Substitutions in an antibody Fv designed against LptC

The target is the LPS export ABC transporter periplasmic protein LptC from Cytophagales, possibly a single domain of it: MWGCAREEKKPFQRYEGPQEEIFDVGVKYSEKGKVNVEMTTPVQLRYLNGDKVFPDSVNIVFYDSLGTQITTVRSDSGRYDNAKNIYVVTGNVIVVSILKQEYLYTSELNWNPVTRKVYNDKPNRIVRKRTSDVINGTGLDARQDFSEMSLRKVTGIVTMQ

The starting Fv, numbered sequentially along each chain: VH: QVQLVESGGGSVQPGRSLRLSCEASGFIFEIQNMHWVRQPPGKGLEWVSSIAFLDGSTAYADSVKGRFTISRDNARNSLYLQMNSLRLEDTAFYYCAKPKFPSKPKSLYLHYWGQGTLVTVSS VL: QSVLTQPPSASGTPGQRVTISCSGSSSNIGSQYVYWYQQLPGTAPKLLIYRNNRRPSGVPDRFSGSRSGTSASLAISGLRSEDEADYYCAANDSSLKLKLVFGTGTKVTVL

The predicted pose of the binder on its target:
């Protein structure tokens, strides 16, 4: 422990909190001049390394080429890993495939907007409203619009009446 | 494009019952927490009841607990308030309201409100 | 019945700054976010301030909020005749899951 009798009061303390706080955030991703993804959240915290934290809910809407909402995702919180360009949404994650009338329930989803893939290694519950089927499985791989989706390990299928 | 439309208000005598409805459109209803807030004519806002989407849990103001029941029908995009054993002090405009985002249970970011429906309790 | 306490009225002339206090407790304002609602005559409430001091899109910057301890304040700078309305603070309360608490309301009059 090094100290002189009159060392100055404080060493420089590194600020480790967010560098920016943004409220009522909307981010749009476009392709060929059309918005195909919109992410909204009450709060975004941005850090020096480009990482983001969404301590409040995250809502994501995916659109088809005609501008019709096709899929929505909501979660209790989320983060963005800038180094990997991956969003991670966590807590009571619900995916609604609007045209298919399918609901996916899980604890976490990873979304890579560059590769346009969604995946997790978590338990997933899929509810098909049209048939009343409930499908449980661990591990999800999907396209971000959920046009293609698979469960790596199906653990149960039940038809409800 | 979010719409909330309350109905079912009217004039009733003390001790009677009414059922209020709130028809919702423009959002995915079953992933939203929903709330009832009332306002006696010429007076302030008073929270009445809430229902959470995650577990269906409900909460009530002490003044209505045991008499009022909040419920929802996700297939019909409808929120309900069953009001039993009505009292004079229940006279109010009743609003349904919801947060802007599919939020955690403790969000009061009530961005969307209906127009209100009047309940009058008088003898 | 829990309630947040506000003065029943406040007034000012056009251009003045008007402030509205809101007093609560450690279970609500002291630990929860504060919200403010504006209610014009004959209309439903409109959200004015959320998360203590943030404005939704479309709310003019002459409205500002603050929180200190178990109290909150709404300020209206550059008061205008269209600001004549009732104003309510609100917060969640930790004593009961899902519980919401509104203030008693303040009628703002433009003289």
């Amino acid at each position: 422990m090094w100290g002189c009798a009159r060392e100055e009061k404080k060493p420089f303390q590194r600020y480790e909190g967010p560098q920016e706080e943004i409220f009522d955030v909307g981010v749009k991703y476009s392709e060929k001049g059309k918005v195909n993804v919109e992410m909204t959240t009450p709060v975004q915290l941005r850090y020096l390394n480009g990482d983001k934290v969404f301590p409040d809910s995250v809502n994501i809407v995916f659109y088809d080429s005609l501008g019709t909402q096709i899929t929505t995702v909501r979660s209790d919180s989320g983060r963005y890993d800038n180094a990997k360009n991956i969003y991670v949404v966590t807590g009571n994650v619900i995916v609604v495939s609007i045209l298919k009338q399918e609901y996916l329930y899980t604890s976490e989803l990873n979304w890579n907007p560059v590769t346009r893939k969604v995946y997790n290694d978590k338990p997933n519950r899929i509810v098909r409203k049209r048939t009343s089927d409930v499908i449980n499985g661990t591990g999800l791989d999907a396209r971000q619009d959920f046009s293609e989706m698979s469960l790596r390990k199906v653990t149960g299928i039940v038809t409800m009446q | 494009q979010v719409q909330l439309v309350e109905s079912g208000g009217g004039s009733v005598q003390p001790g009677r019952s009414l059922r209020l409805s709130c028809e919702a459109s423009g959002f995915i209803f079953e992933i939203q927490n929903m709330h009832w807030v009332r306002q006696p004519p010429g007076k302030g806002l008073e929270w009445v009841s809430s229902i959470a989407f995650l577990d269906g849990s409900t909460a009530y103001a002490d003044s209505v607990k045991g008499r009022f029941t909040i419920s929802r029908d996700n297939a019909r995009n409808s929120l309900y308030l069953q009001m039993n054993s009505l009292r004079l002090e229940d006279t109010a405009f009743y609003y349904c309201a919801k947060p802007k985002f599919p939020s955690k249970p403790k969000s009061l970011y009530l961005h969307y409100w209906g127009q209100g429906t009047l309940v009058t309790v008088s003898s | 019945q829990s309630v947040l306490t506000q003065p029943p009225s406040a007034s000012g002339t056009p251009g003045q700054r008007v402030t509205i206090s809101c007093s609560g407790s450690s279970s609500n304002i002291g630990s929860q976010y504060v919200y403010w609602y504006q209610q014009l005559p004959g209309t439903a409430p409109k959200l004015l301030i959320y998360r203590n001091n943030r404005r939704p899109s479309g709310v003019p910057d002459r409205f500002s909020g603050s929180r200190s301890g178990t109290s909150a304040s709404l300020a209206i700078s550059g008061l205008r005749s269209e600001d004549e309305a009732d104003y309510y603070c609100a917060a969640n309360d930790s004593s009961l899951k899902l519980k919401l608490v509104f203030g008693t309301g303040t009628k703002v009059t433009v003289l």

All structures and changes in binding described here are computed predictions, not measurements.

1. VH F101→G + VH K104→G + VH Y109→D comes out far behind the starting design in the prediction. In CDR-H3, F101 lies against target T40, T41 and P42, while K104 touches target D76 and hydrogen-bonds to the backbone of P55. Y109 has no steady contact. The mutant cannot be placed reliably, plausibly because the glycines remove contacting side chains and loosen the loop.

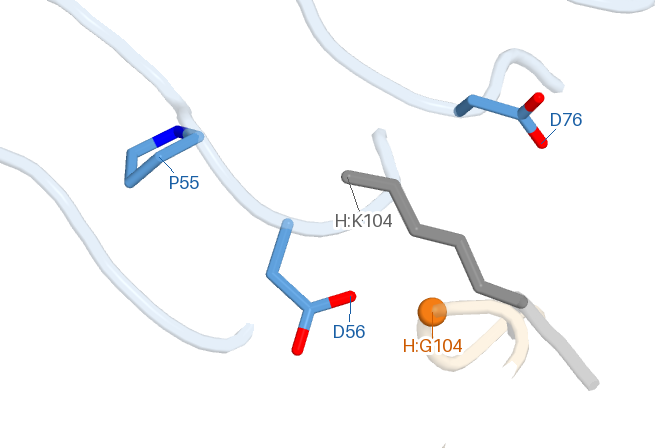
VH K104→G near target P55, D56 and D76, with the old side chain gray, the new one orange and target residues blue. In every panel, a dashed line is a polar contact in that particular model; the description keeps to bonds found in a majority of the models.

2. VH I28→T + VH Y109→S + VL Y50→P ranks better and becomes the incumbent. In CDR-H1, threonine keeps the isoleucine's packing on target T72 and V96 and adds hydrogen bonds to Q69 and T72, which suits a partly polar patch. S109 makes no steady contact, and VL P50, in the framework, gives up the tyrosine's hydrogen bond to the target D24 backbone. Elsewhere, VH S103 gains a hydrogen bond to target D56. T28 is an appealing explanation, but its share is not isolated.

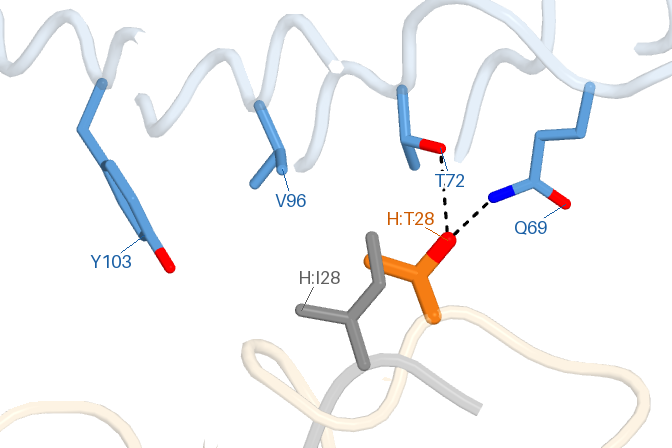
VH I28→T beside target Q69, T72, V96 and Y103.

3. For VH S109→R, the predicted effect is strongly negative. Unlike serine, the arginine reaches the target, forming a salt bridge with D24 and resting on P42. But the pose shifts, parting VH T28 from target T72 and VH I31 from target R74. The new ion pair seems to come at the expense of the CDR-H1 fit.

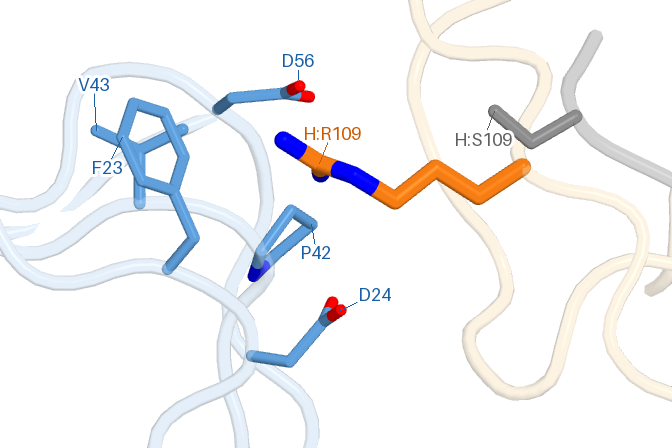
VH S109→R with target F23, D24, P42, V43 and D56.

4. VL Q32→Y + VL P50→N + VL K97→G is favored by the calculation and takes over as the incumbent. None of the old residues contacts the target steadily, and of the new ones only Y32, in CDR-L1, grazes target A5. The pose moves and VH P105 picks up target W2. These contacts do little to explain the gain.

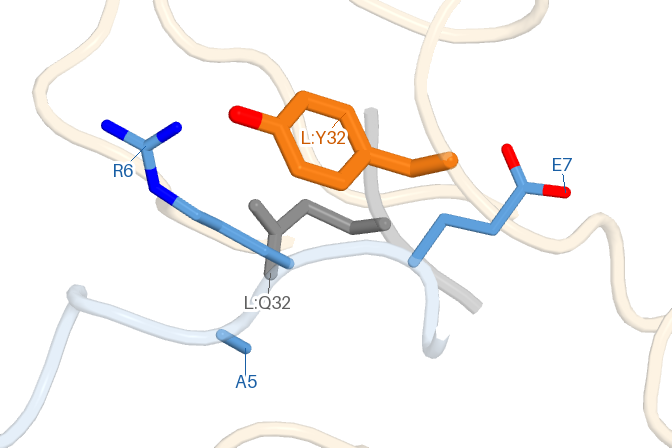
VL Q32→Y near target A5, R6 and E7.

5. VH S57→Y + VH F101→E + VH P105→I ranks far worse, with no dependable pose. S57, in CDR-H2, has no steady contact to lose, whereas P105 leans on target M1 and W2, and F101 covers target D24, T40, T41 and P42. Losing the ring is a likely cause, perhaps aggravated by putting a negative charge beside D24.

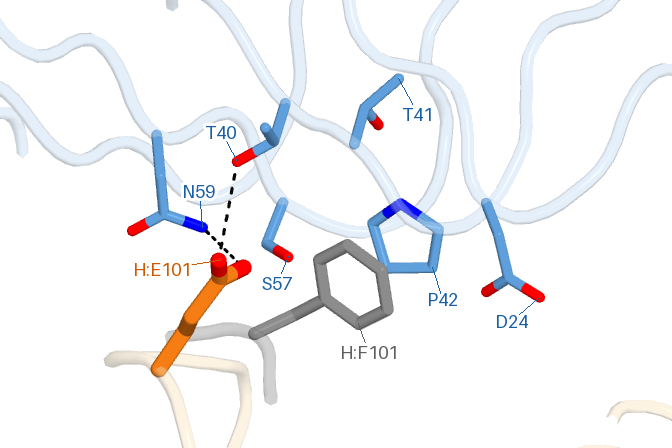
VH F101→E among target D24, T40, T41, P42, S57 and N59.

6. The calculation disfavors VH S103→K + VH P105→I + VL L98→H. S103 hydrogen-bonds to target D56 and S57, while the longer lysine pairs with D56 and lies on P42 in a shifted pose. I105 moves from target M1 and W2 to R6 and E7, and H98 in CDR-L3 only brushes R6. A compact hydrogen-bonding residue may fit position 103 better than a long charged one.

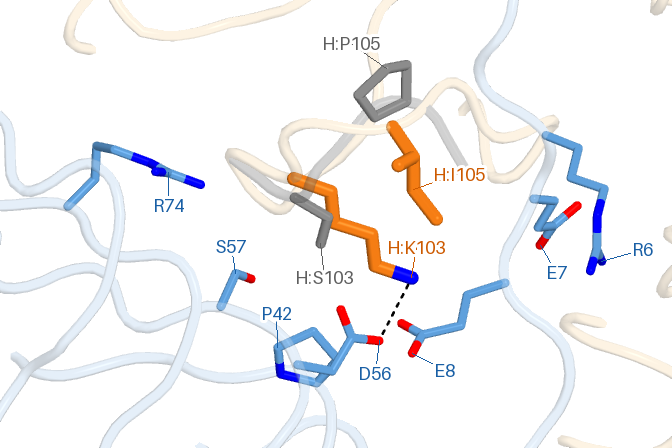
VH S103→K and VH P105→I with target R6, E7, E8, P42, D56, S57 and R74.

7. VH S109→Y + VL Y32→Q + VL L98→G, which restores the starting residues at VH 109 and VL 32, comes out far behind in the prediction. Y109 now hydrogen-bonds to target D24, Q32 loses the faint touch on target A5, and VH P105 leaves target W2. VL 98 stays out of steady contact. As in mutant 3, a large residue at 109 reaches D24 without an overall benefit, though here the other substitutions could be responsible.

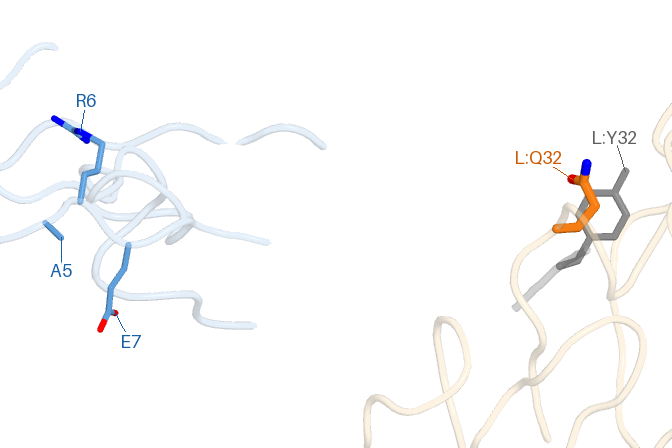
VL Y32→Q near target A5, R6 and E7.

8. The predicted effect of VH S103→R + VL Y33→N + VL L98→Y is large and negative. Arginine trades the serine's hydrogen bonds to target D56 and S57 for packing on P42. N33 loses a marginal contact with target E8, and Y98 finds no steady partner. As the pose changes, VH T28 loses its hydrogen bonds and VH I31 leaves target R74, so extra length at 103 may be displacing the Fv.

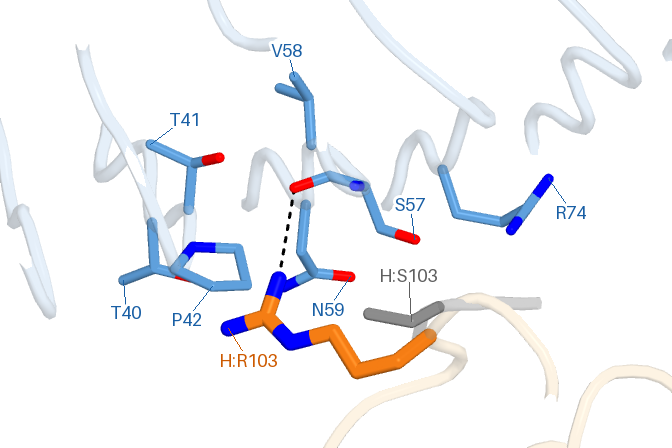
VH S103→R with target T40, T41, P42, S57, V58, N59 and R74.

9. VH T28→V + VH S50→A + VH P102→L is strongly disfavored by the calculation. Valine has threonine's shape without the hydroxyl, so it cannot keep the hydrogen bonds to target Q69 and T72, and it settles on V96 and I98 in an altered pose. A50 drops the serine's contact with target W2. L102 still touches target R74 but loses the proline's backbone hydrogen bond to it and the packing on N59. Proline's rigidity may be what positions that backbone.

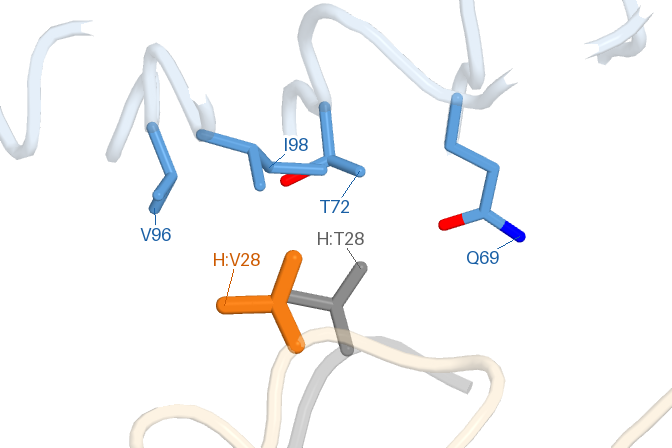
VH T28→V beside target Q69, T72, V96 and I98.

10. VH I31→L + VH F101→I + VL G97→Y ranks far worse and yields no trustworthy pose. I31 normally sits on target R74 and I94 and F101 on the patch around P42, while G97 has no steady contact. Both VH substitutions remain hydrophobic, which suggests that shape matters too, although the bulky VL tyrosine could also interfere.

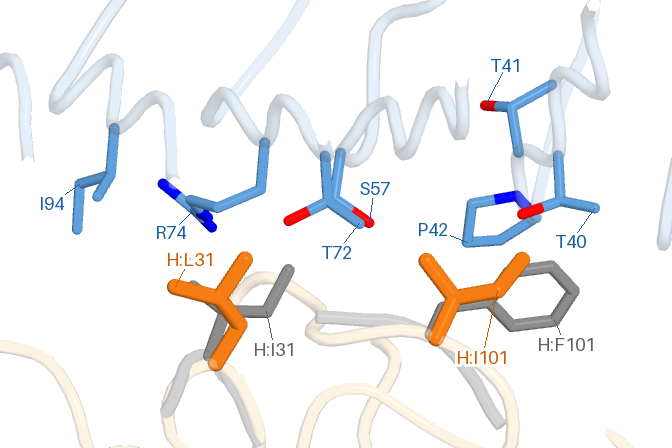
VH F101→I and VH I31→L with target T40, T41, P42, S57, T72, R74 and I94.

11. VH P105→K comes out ahead in the prediction and is the new incumbent. The proline rests on target M1 and W2, whereas the lysine lies against D56. The pose adjusts, and VH S103 lets go of target S57 but keeps D56. No salt bridge is modelled for K105, yet a positive side chain beside this acidic loop residue plausibly helps, and the isoleucine tried earlier offers no such charge.

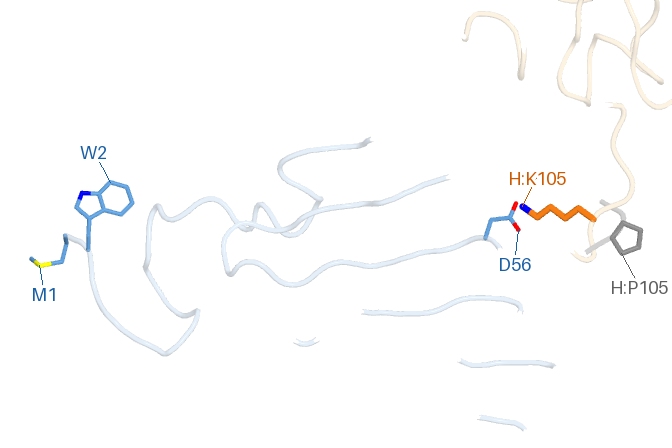
VH P105→K with target M1, W2 and D56.

12. With VH E30→V the prediction is essentially unchanged, so the incumbent stays. In CDR-H1, the glutamate packs on target V96 and Y103, hydrogen-bonds to Y103 and forms a salt bridge with K129. Valine keeps only the packing. Those polar links may add little net benefit, as often happens where water competes for them.

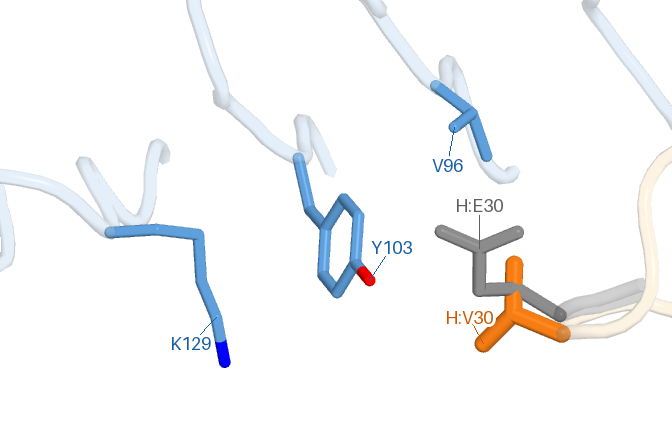
VH E30→V beside target V96, Y103 and K129.

13. VH F53→Y ranks far worse. This CDR-H2 phenylalanine packs on target R74 and I94, and with tyrosine the complex can no longer be modelled with confidence. Since the only difference is a hydroxyl, the site probably lacks either room or a hydrogen-bond partner for it.

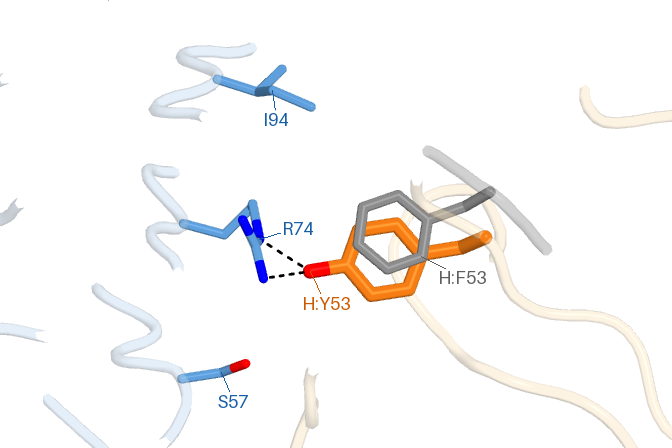
VH F53→Y near target S57, R74 and I94.

14. For VH I31→M + VH S103→N + VL P56→K, the predicted effect is heavily negative. Methionine extends the isoleucine's footprint on target R74 and I94 to T72 and V96. N103 hydrogen-bonds to target S57 instead of D56, and K56 in CDR-L2 loses the proline's light touch on target D24. Meanwhile VH T28, E30 and K105 part from target Q69, K129 and D56, respectively. The longer side chains may unsettle their neighbors.

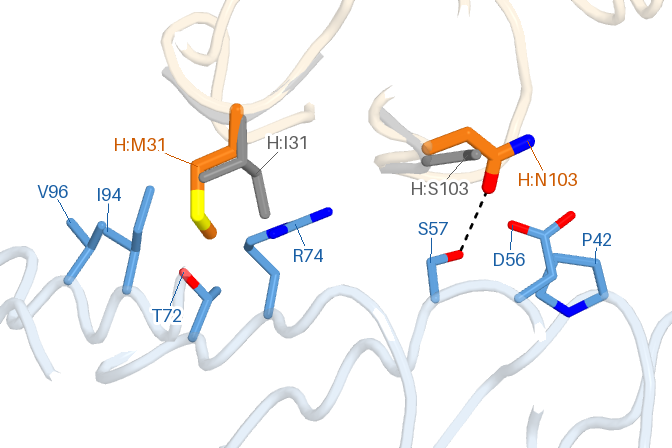
VH I31→M and VH S103→N with target P42, D56, S57, T72, R74, I94 and V96.

The best design overall is mutant 11, which ranks far better than the start in predicted binding and has a confidently modelled interface. It carries VH I28→T + VH Y109→S + VH P105→K + VL Q32→Y + VL Y50→N + VL K97→G.

Its sequence: VH: QVQLVESGGGSVQPGRSLRLSCEASGFTFEIQNMHWVRQPPGKGLEWVSSIAFLDGSTAYADSVKGRFTISRDNARNSLYLQMNSLRLEDTAFYYCAKPKFPSKKKSLSLHYWGQGTLVTVSS VL: QSVLTQPPSASGTPGQRVTISCSGSSSNIGSYYVYWYQQLPGTAPKLLINRNNRRPSGVPDRFSGSRSGTSASLAISGLRSEDEADYYCAANDSSLGLKLVFGTGTKVTVL

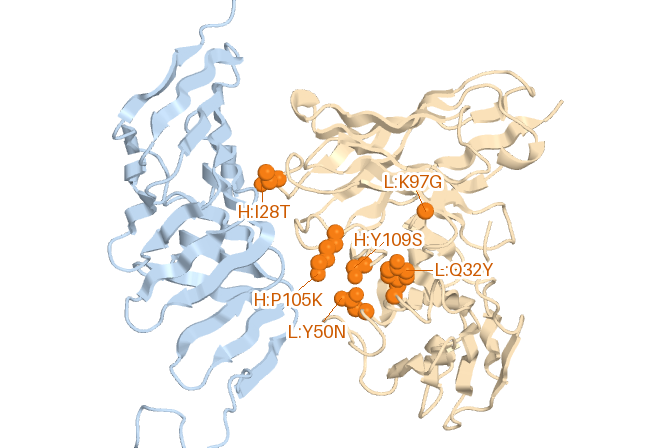
The final complex, with the target pale blue, the Fv pale orange and side chains that differ from the start as orange spheres.

The predictions favor an interface carried mainly by VH. On the target strands bearing T72, R74, I94 and V96, they favor closely fitting nonpolar side chains, VH I31 and F53, with the small polar VH T28 reaching target Q69 and T72. VH 30 accepts either glutamate or valine against target V96 and Y103. At the edges, VH L54 touches target N92 and VL R54 touches target F23, though neither is varied.

In CDR-H3, the preferred pattern is aromatic F101 over target T40 to P42, rigid P102 against target N59 and R74, small S103 bonding to target D56, and lysines at 104 and 105 beside target D76 and D56. Apart from K105, these preferences rest on combined substitutions.

The calculation argues most directly against tyrosine at VH 53 and arginine at VH 109, where serine is retained. Every mutant that replaces VH F101 loses a reliable pose, and every one that enlarges VH S103 ranks worse. Avoid adding a salt bridge or extra packing if it pulls CDR-H1 away from its existing partners.